# Reading a minibinder interface on a HIT family protein

The target is a HIT family protein from Bacillales, or possibly one domain of it, and the starting design is a 79-residue minibinder. Every structure and outcome here comes from prediction, and no affinity has been measured.

Target sequence: MRTITLANGETVEVECLSCALVNGLIEPEGGVVMVTEHFHAHQDVAYPIPGLIILASKRHLKSLDELTEEERIDYITVLAEIRKAQRNVLGIESVYYFYNEDTTHHFHTWMVPR

Starting binder: SKRLDVDIVMEIDEDGNNVMVFYGLNLDTGRRMRLSITFRKDGTVLVVTYDEDGNPLEVTDLEDSDSWPRYVAIFHRRL

Predicted starting complex, target first:
């Protein structure tokens, strides 16, 4: 069980933040950016920043190698679509991609504008 | 928008922790700032933002390692 402080100052208790967002239990301030068959993209619930997008798998899985072939194709495709939107809509010229598997229990990737 | 130059260096601190260090330069103002992210062996993460003089501006101790990328974004906005 984790306590998460939202951007508006409210707190919520969740077992998995990504699952809560995917299932609509938590509404991010900037709304849901994109949903595909296997993925869900949203802004940071604690500190929304324009162009900063978190891409999470719908299925609760932990590591890149647990993705099916179909999920891997969807993943790279939606990353590219988000990257295109960051450029075309927001003028973002470069992006960090951060992925870590240390303490998270749910597969996700941060797309951080430089 | 601002013109920034940011270099990233991996270091090891005195306790053996991996540290990711962002050396930032605002090309418009000449301001330099530094961000360090220390990945501790117990899974916690220490985030420190330093001013031009090397003094800590902000210190954040994270119990989980999931949210540290937020602070990279904050650093770029502050720089």
């Amino acid at each position: 069980m984790r306590t998460i402080t939202l951007a508006n100052g409210e707190t919520v208790e969740v077992e998995c933040l990504s699952c809560a967002l995917v299932n609509g239990l938590i509404e991010p301030e900037g709304g849901v950016v994109m949903v595909t068959e296997h993925f869900h993209a949203h802004q940071d619930v604690a500190y929304p920043i324009p162009g900063l997008i978190i891409l999470a798998s719908k299925r609760h899985l932990k590591s890149l190698d647990e993705l099916t072939e179909e999920e891997r194709i969807d993943y790279i495709t939606v990353l590219a679509e988000i990257r295109k939107a960051q450029r075309n809509v927001l003028g973002i010229e470069s992006v960090y991609y951060f992925y870590n598997e240390d303490t998270t229990h749910h597969f996700h990737t941060w797309m951080v504008p430089r | 928008s601002k013109r920034l130059d940011v270099d990233i260096v991996m270091e090891i601190d005195e306790d053996g922790n991996n540290v990711m260090v962002f050396y930032g330069l605002n090309l418009d103002t000449g301001r330099r700032m530094r961000l360090s992210i220390t990945f501790r062996k117990d899974g916690t993460v220490l985030v420190v933002t330093y001013d031009e003089d090397g003094n800590p501006l902000e210190v954040t101790d994270l119990e989980d390692s999931d949210s540290w990328p937020r602070y990279v974004a904050i650093f770029h906005r502050r720089l």

The binder lays a helix across the target's strands and neighbouring loops. Its W68, P69 and V72 gather around target F98, with P69 also meeting target W110 and V72 target Y96. Binder R70 forms a salt bridge with target D44 and lies against target Y47 and W110. Further along, binder A73 and R77 touch target I49, I74 rests on target Y47, and H76 hydrogen-bonds to target Y96.

In the loop before the helix, binder D64 and D66 pair with target R2, while S65 hydrogen-bonds to target N100 and D102. From the binder's strands, I8 and F22 reach target Y96, and V6 makes a backbone hydrogen bond with target R114.

Each mutant is built on and compared with the reference, meaning the best design so far. Residues belong to the binder unless identified as the target's.

## 1. W68→F

W68→F against the reference is a tie in predicted binding. Phenylalanine meets target F98 as tryptophan does, so the smaller ring seems sufficient. Nearby, D64 loses its salt bridge with target R2 and sits near the like charge of target D102. The starting design remains the reference.

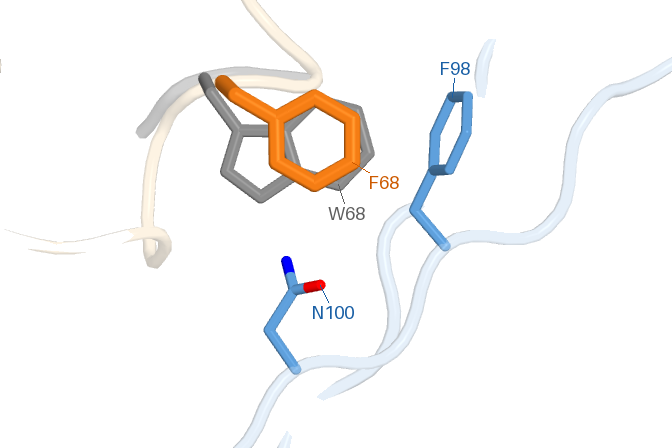
W68→F beside target F98 and N100, with the old side chain in gray, the new one in orange and target residues in blue. In every panel, a dashed line is a polar contact in that particular model; the discussion ignores those that don't recur across predictions.

## 2. I8→L + I74→V

The modelled complex with I8→L + I74→V is likely about as tight as that of the reference. L8 loses steady contact with target Y96, while V74 still reaches target Y47. The I8 contact may be dispensable, and a smaller branched hydrophobe appears adequate at 74. Neither mutation is kept.

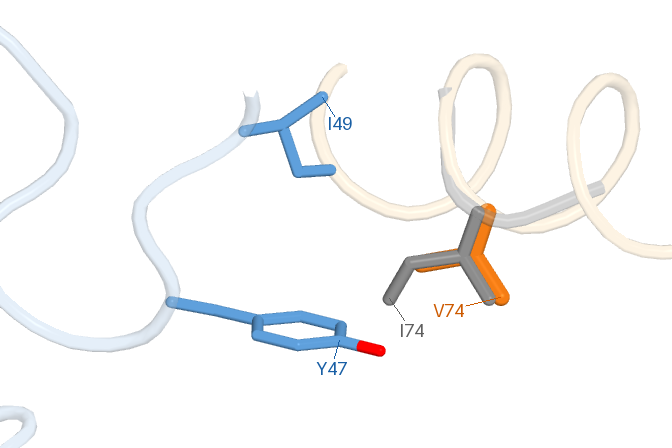
I74→V with target Y47 and I49.

## 3. F22→M + I74→W

It seems from the prediction that F22→M + I74→W is unfavorable to binding. M22 still touches target Y96, and W74 spans target Y47 and I49. V72 gains target V112, but R70 comes off target W110 and D64 loses target R2. The bulky indole may shift the helix, although the methionine could share the blame. The reference stands.

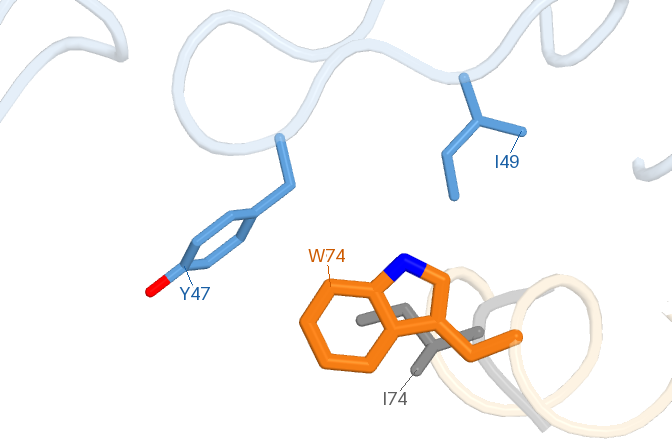
I74→W beside target Y47 and I49.

## 4. A73→Q + R77→F

Put simply, A73→Q + R77→F is predicted to make the binder stick far less tightly. Both original residues touch target I49, but the mutant cannot be placed reliably on the target, so there are no new contacts to read. Glutamine may not fit where alanine does, though this pair cannot establish that. Both mutations are dropped.

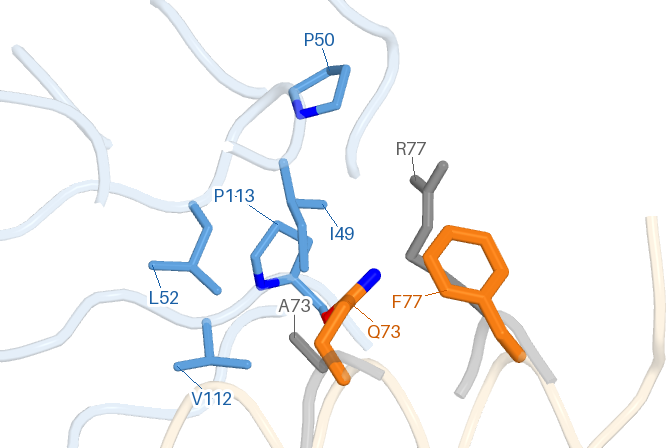
A73→Q + R77→F with target I49, P50, L52, V112 and P113.

## 5. D66→N

Compared with the reference, the binder carrying D66→N shows essentially no change in computed affinity. Asparagine gives up the salt bridge with target R2, keeps the backbone hydrogen bond with target W110, and settles against target T104 and H108. Either the charge matters little or the new contacts compensate. D66 stays.

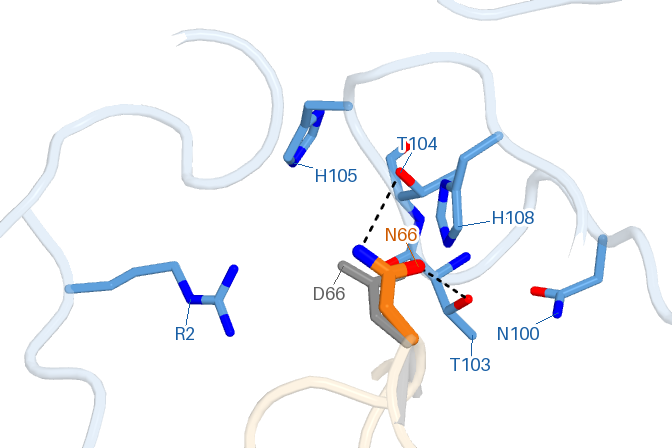
D66→N among target R2, T104, H108 and their neighbours.

## 6. I74→Q

For I74→Q against the reference, the predicted advantage goes to the reference. Isoleucine sits against target Y47, whereas glutamine only grazes target Y47 and I49. New contacts from D66 to target H105 and H108 do not make up the difference. Since valine is tolerated here, the tyrosine ring probably prefers a compact nonpolar partner, and I74 is retained.

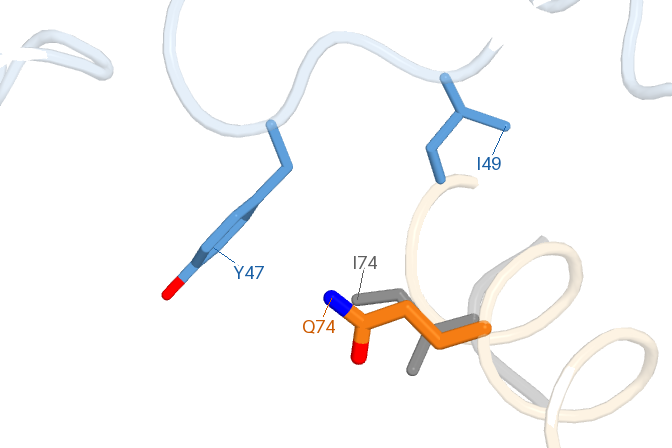
I74→Q next to target Y47 and I49.

## 7. G43→I + W68→L

The modelled complex with G43→I + W68→L is likely looser than that of the reference. Position 43 has no stable target contact before or after, while leucine at 68 loses target F98. S65 adds a hydrogen bond to target N100, and D64 parts from target R2. Losing the aromatic contact is a plausible cause, but replacing a strand glycine could also strain the binder's fold. Neither mutation is kept.

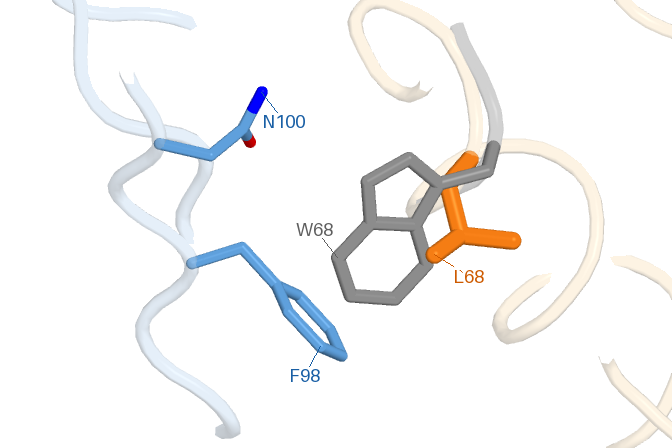
W68→L with target F98 and N100.

## 8. P69→L + R70→F

Placed in the reference, P69→L + R70→F appears strongly unfavorable to predicted binding. No dependable bound arrangement emerges. The pair removes both the proline nestled against target F98 and W110 and the arginine that pairs with target D44. Either loss could be decisive, and the reference is unchanged.

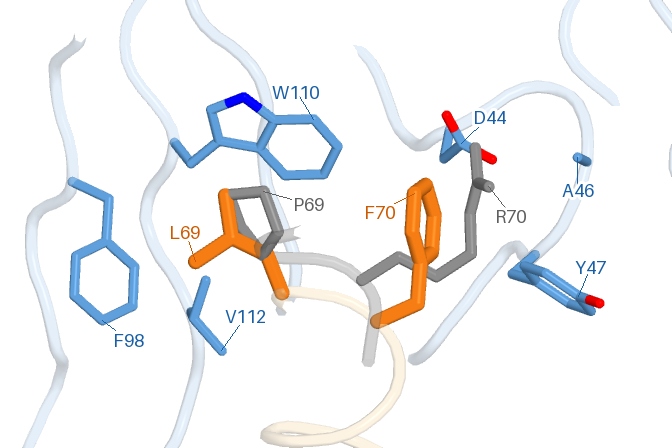
P69→L + R70→F amid target D44, Y47, F98 and W110.

## 9. S65→V + H76→L

S65→V + H76→L is expected to make the binder hold the target more tightly. V65 stays against target T103 but gives up the hydrogen bonds with target N100 and D102. L76 likewise loses the hydrogen bond to target Y96 while still lying against target Y96 and R114. Elsewhere, L4 gains a backbone hydrogen bond with target R114, V6 leans on that arginine, and F22 moves from target Y96 to target F98.

Polar groups must shed water to bind, so these hydrogen bonds may be worth less than nonpolar contact. Neither mutation can be credited alone, and both enter the new reference.

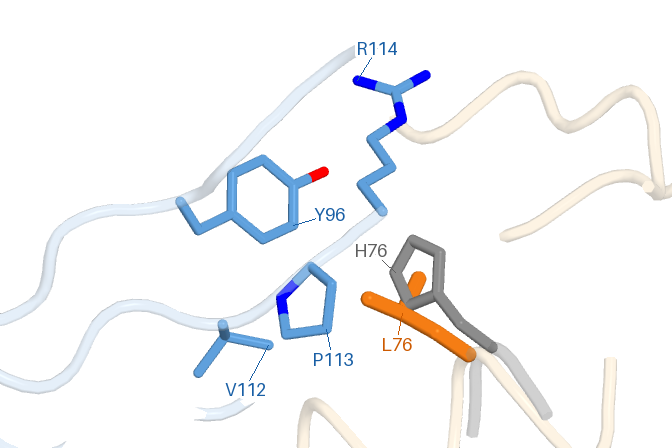
H76→L with target Y96, V112, P113 and R114.

## 10. R77→Y

Relative to the reference, the binder carrying R77→Y shows a gain in predicted affinity. Arginine touches target I49, whereas tyrosine covers target I49 and P50, a nonpolar stretch of loop that probably suits a flat ring better than a flexible, charged chain. R70 also draws against target D44 and A46, and A73 reaches target L52, although V72 leaves target Y96. Y77 is carried forward.

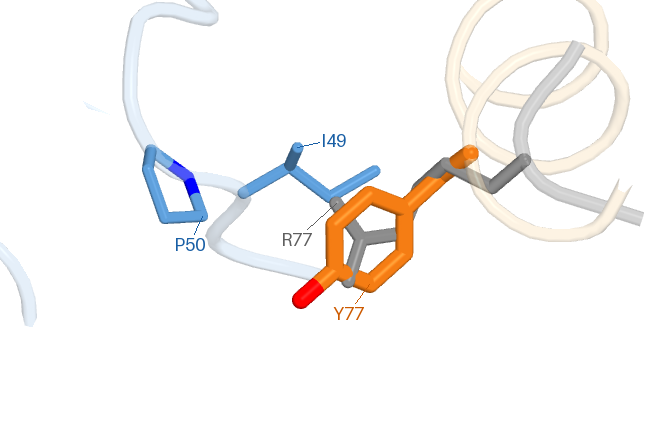
R77→Y beside target I49 and P50.

## 11. M33→R + W68→F

Between M33→R + W68→F and the reference, the predicted advantage goes to the mutant. Position 33 makes no lasting target contact as either residue. F68 keeps target F98 but releases target N100, which V65 now touches, and D66 no longer rests against target H108.

The contacts do not clearly explain the gain. W68→F alone is neutral in the starting design, so the benefit could come from R33 or from the ring's changed surroundings. Both mutations join the reference.

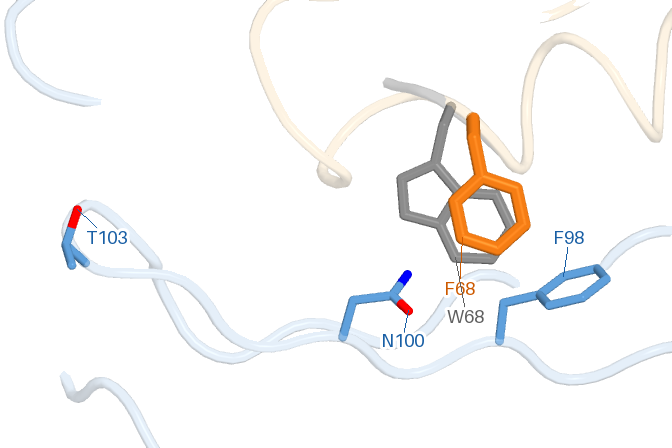
W68→F with target F98, N100 and T103.

## 12. F68→A

The modelled complex with F68→A is likely looser than that of the reference. Alanine cannot reach target F98, and a new contact between D66 and target T103 does not compensate. Tryptophan and phenylalanine both hold target F98 while leucine and alanine lose it, which argues for an aromatic ring here. F68 stays.

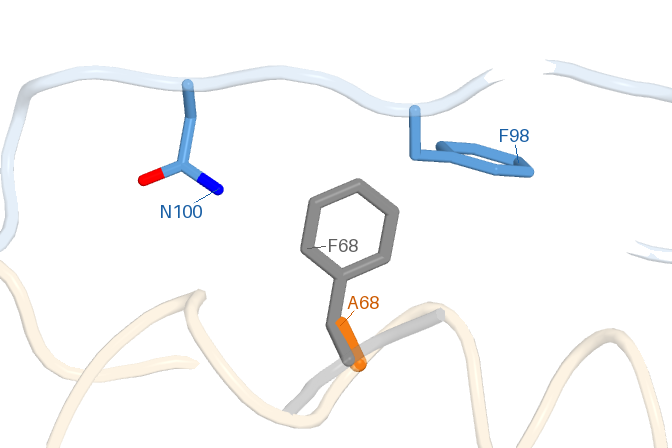
F68→A near target F98 and N100.

## 13. F68→H + R70→M

It seems that F68→H + R70→M is highly unfavorable to computed binding. H68 keeps target F98 and adds a hydrogen bond to target N100. M70 touches target D44, Y47, I49, L52 and W110, but loses target A46 and cannot form the salt bridge. Covering the target aspartate without a countercharge is a likely cost, although the more polar histidine may contribute. The pair is discarded.

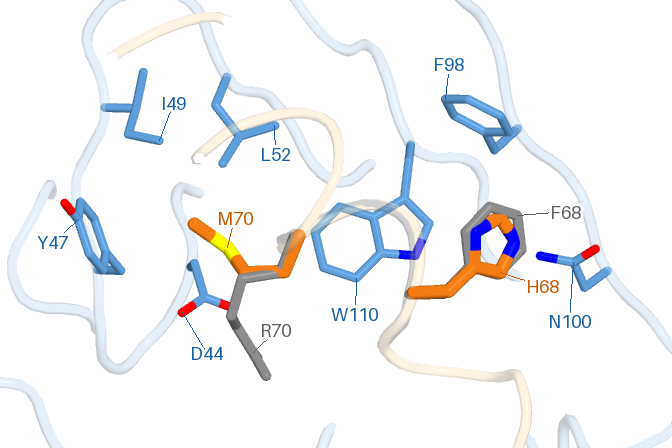
F68→H + R70→M among target D44, Y47, F98, N100 and W110.

## 14. L4→N

Put simply, L4→N is predicted to leave the binder sticking much as before. Either residue only brushes target R114, so this side chain seems peripheral. L76 loses its contact with the same arginine at no evident cost. The reference keeps L4.

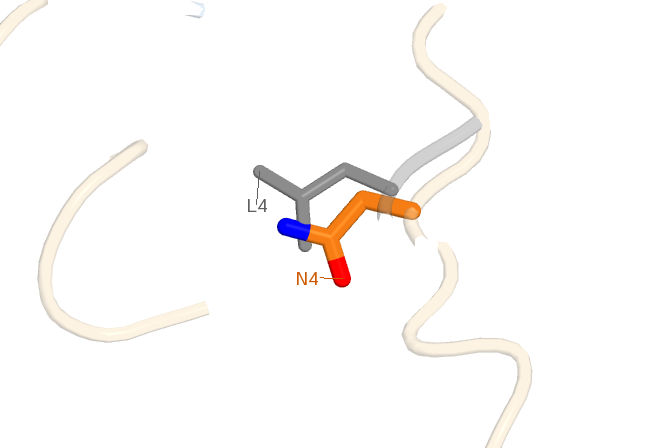
L4→N, with no target residue near enough to be drawn.

## 15. A73→V

Compared with the reference, the binder carrying A73→V shows a large loss of predicted affinity. Alanine fits against target L52 and V112, and valine touches target Y47 and I49 as well. V72 regains target Y96, but Y77 loses target P50, V6 comes off target R114, and R78 loses a hydrogen bond to target Y47.

The extra methyl groups probably wedge the helix out of its seat, and a β-branched residue is also less comfortable in a helix. Touching more of the target need not mean fitting it better. A73 stays.

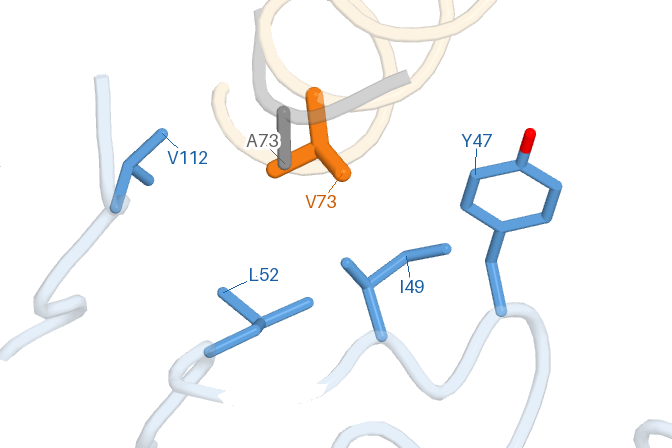
A73→V surrounded by target Y47, I49, L52 and V112.

## 16. V65→N + Y77→Q

With V65→N + Y77→Q set against the reference, predicted binding favors the reference. N65 trades valine's nonpolar contact with target N100 for a backbone hydrogen bond. Q77 keeps target I49 and hydrogen-bonds to target Y47, but leaves target P50. A73 also loses target V112, and R78 its bond to target Y47. Hydrogen bonds again appear a poor exchange for nonpolar contact, though the two effects cannot be separated. Neither mutation is kept.

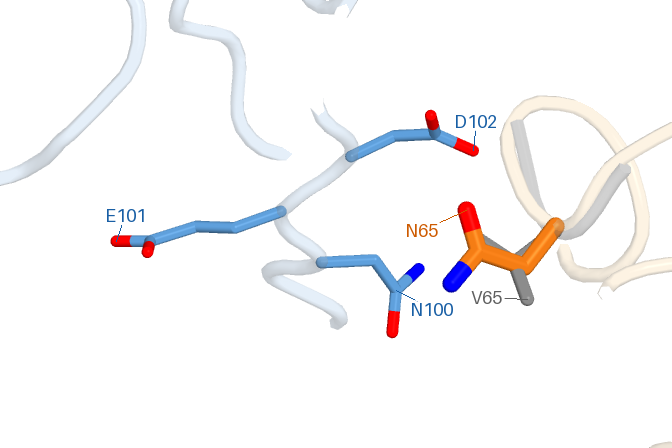
V65→N with target N100, E101 and D102.

## 17. V6→Y

The modelled complex with V6→Y is likely much looser than that of the reference. Tyrosine preserves valine's contact with target R114 and even adds a hydrogen bond, so the contacts do not account for the loss. The large ring may disturb how the binder's strand sits. V6 is retained.

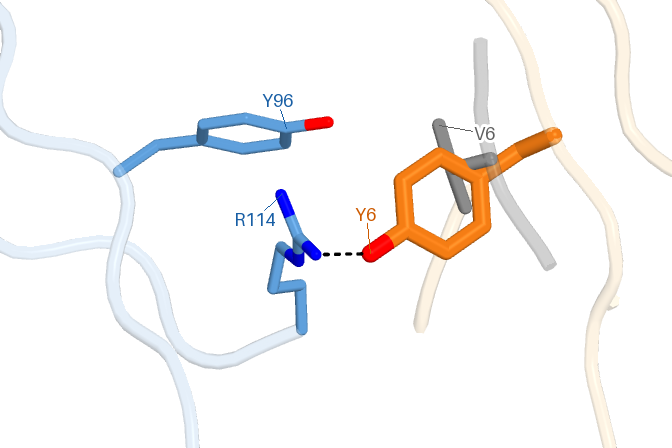
V6→Y beside target Y96 and R114.

## 18. V72→S + A73→E

In the prediction, V72→S + A73→E appears severely unfavorable to binding. In the reference, V72 lies against target F98 and A73 against target L52 and V112, but the mutant finds no convincing position on the target. Serine removes nonpolar surface, and glutamate would push both bulk and charge into a snug hydrophobic site. Either could be responsible, and both are dropped.

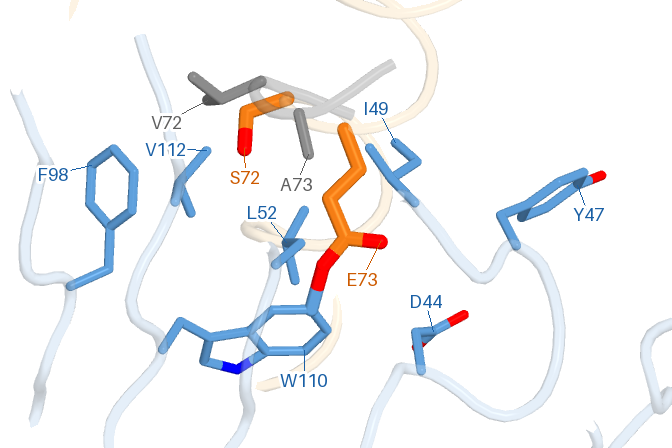
V72→S + A73→E with target L52, F98, V112 and nearby residues.

## The resulting design

The best design is mutant 11, which carries M33→R + S65→V + W68→F + H76→L + R77→Y. It is predicted to bind far better than the starting design, and its interface is modelled with confidence.

Final binder: SKRLDVDIVMEIDEDGNNVMVFYGLNLDTGRRRRLSITFRKDGTVLVVTYDEDGNPLEVTDLEDVDSFPRYVAIFLYRL

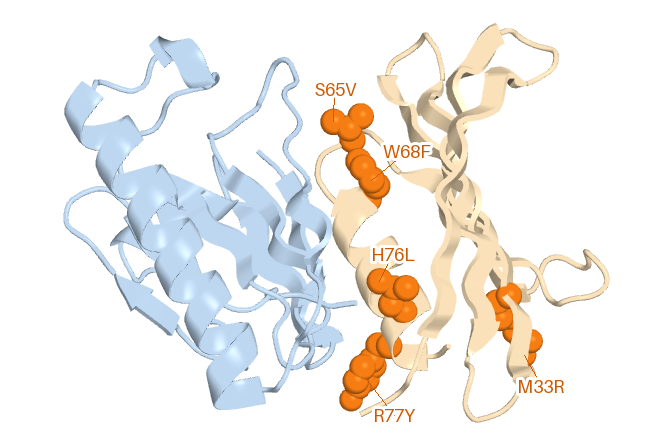
The whole final complex, with the target in pale blue, the binder in pale orange and side chains that differ from the start as orange spheres.

## What this target wants

The predictions favor a closely seated, largely nonpolar helix over target Y96, F98, W110 and V112 and the loop around target Y47 and I49. They favor an aromatic ring at binder position 68 against target F98, alanine at 73 against target L52 and V112, a compact hydrophobe at 74 against target Y47, and tyrosine at 77 over target I49 and P50. P69, V72 and the R70 salt bridge with target D44 look worth preserving, although each is changed only alongside another mutation.

Valine at 65 and leucine at 76 are favored as a pair, and valine is much preferred to tyrosine at 6. There is more freedom at positions 4 and 8 and in the charge at 66. The changes to avoid are anything larger than alanine at 73, small or aliphatic residues at 68, an uncharged residue at 70, and polar replacements for the helix's nonpolar contacts, even when they offer a new hydrogen bond.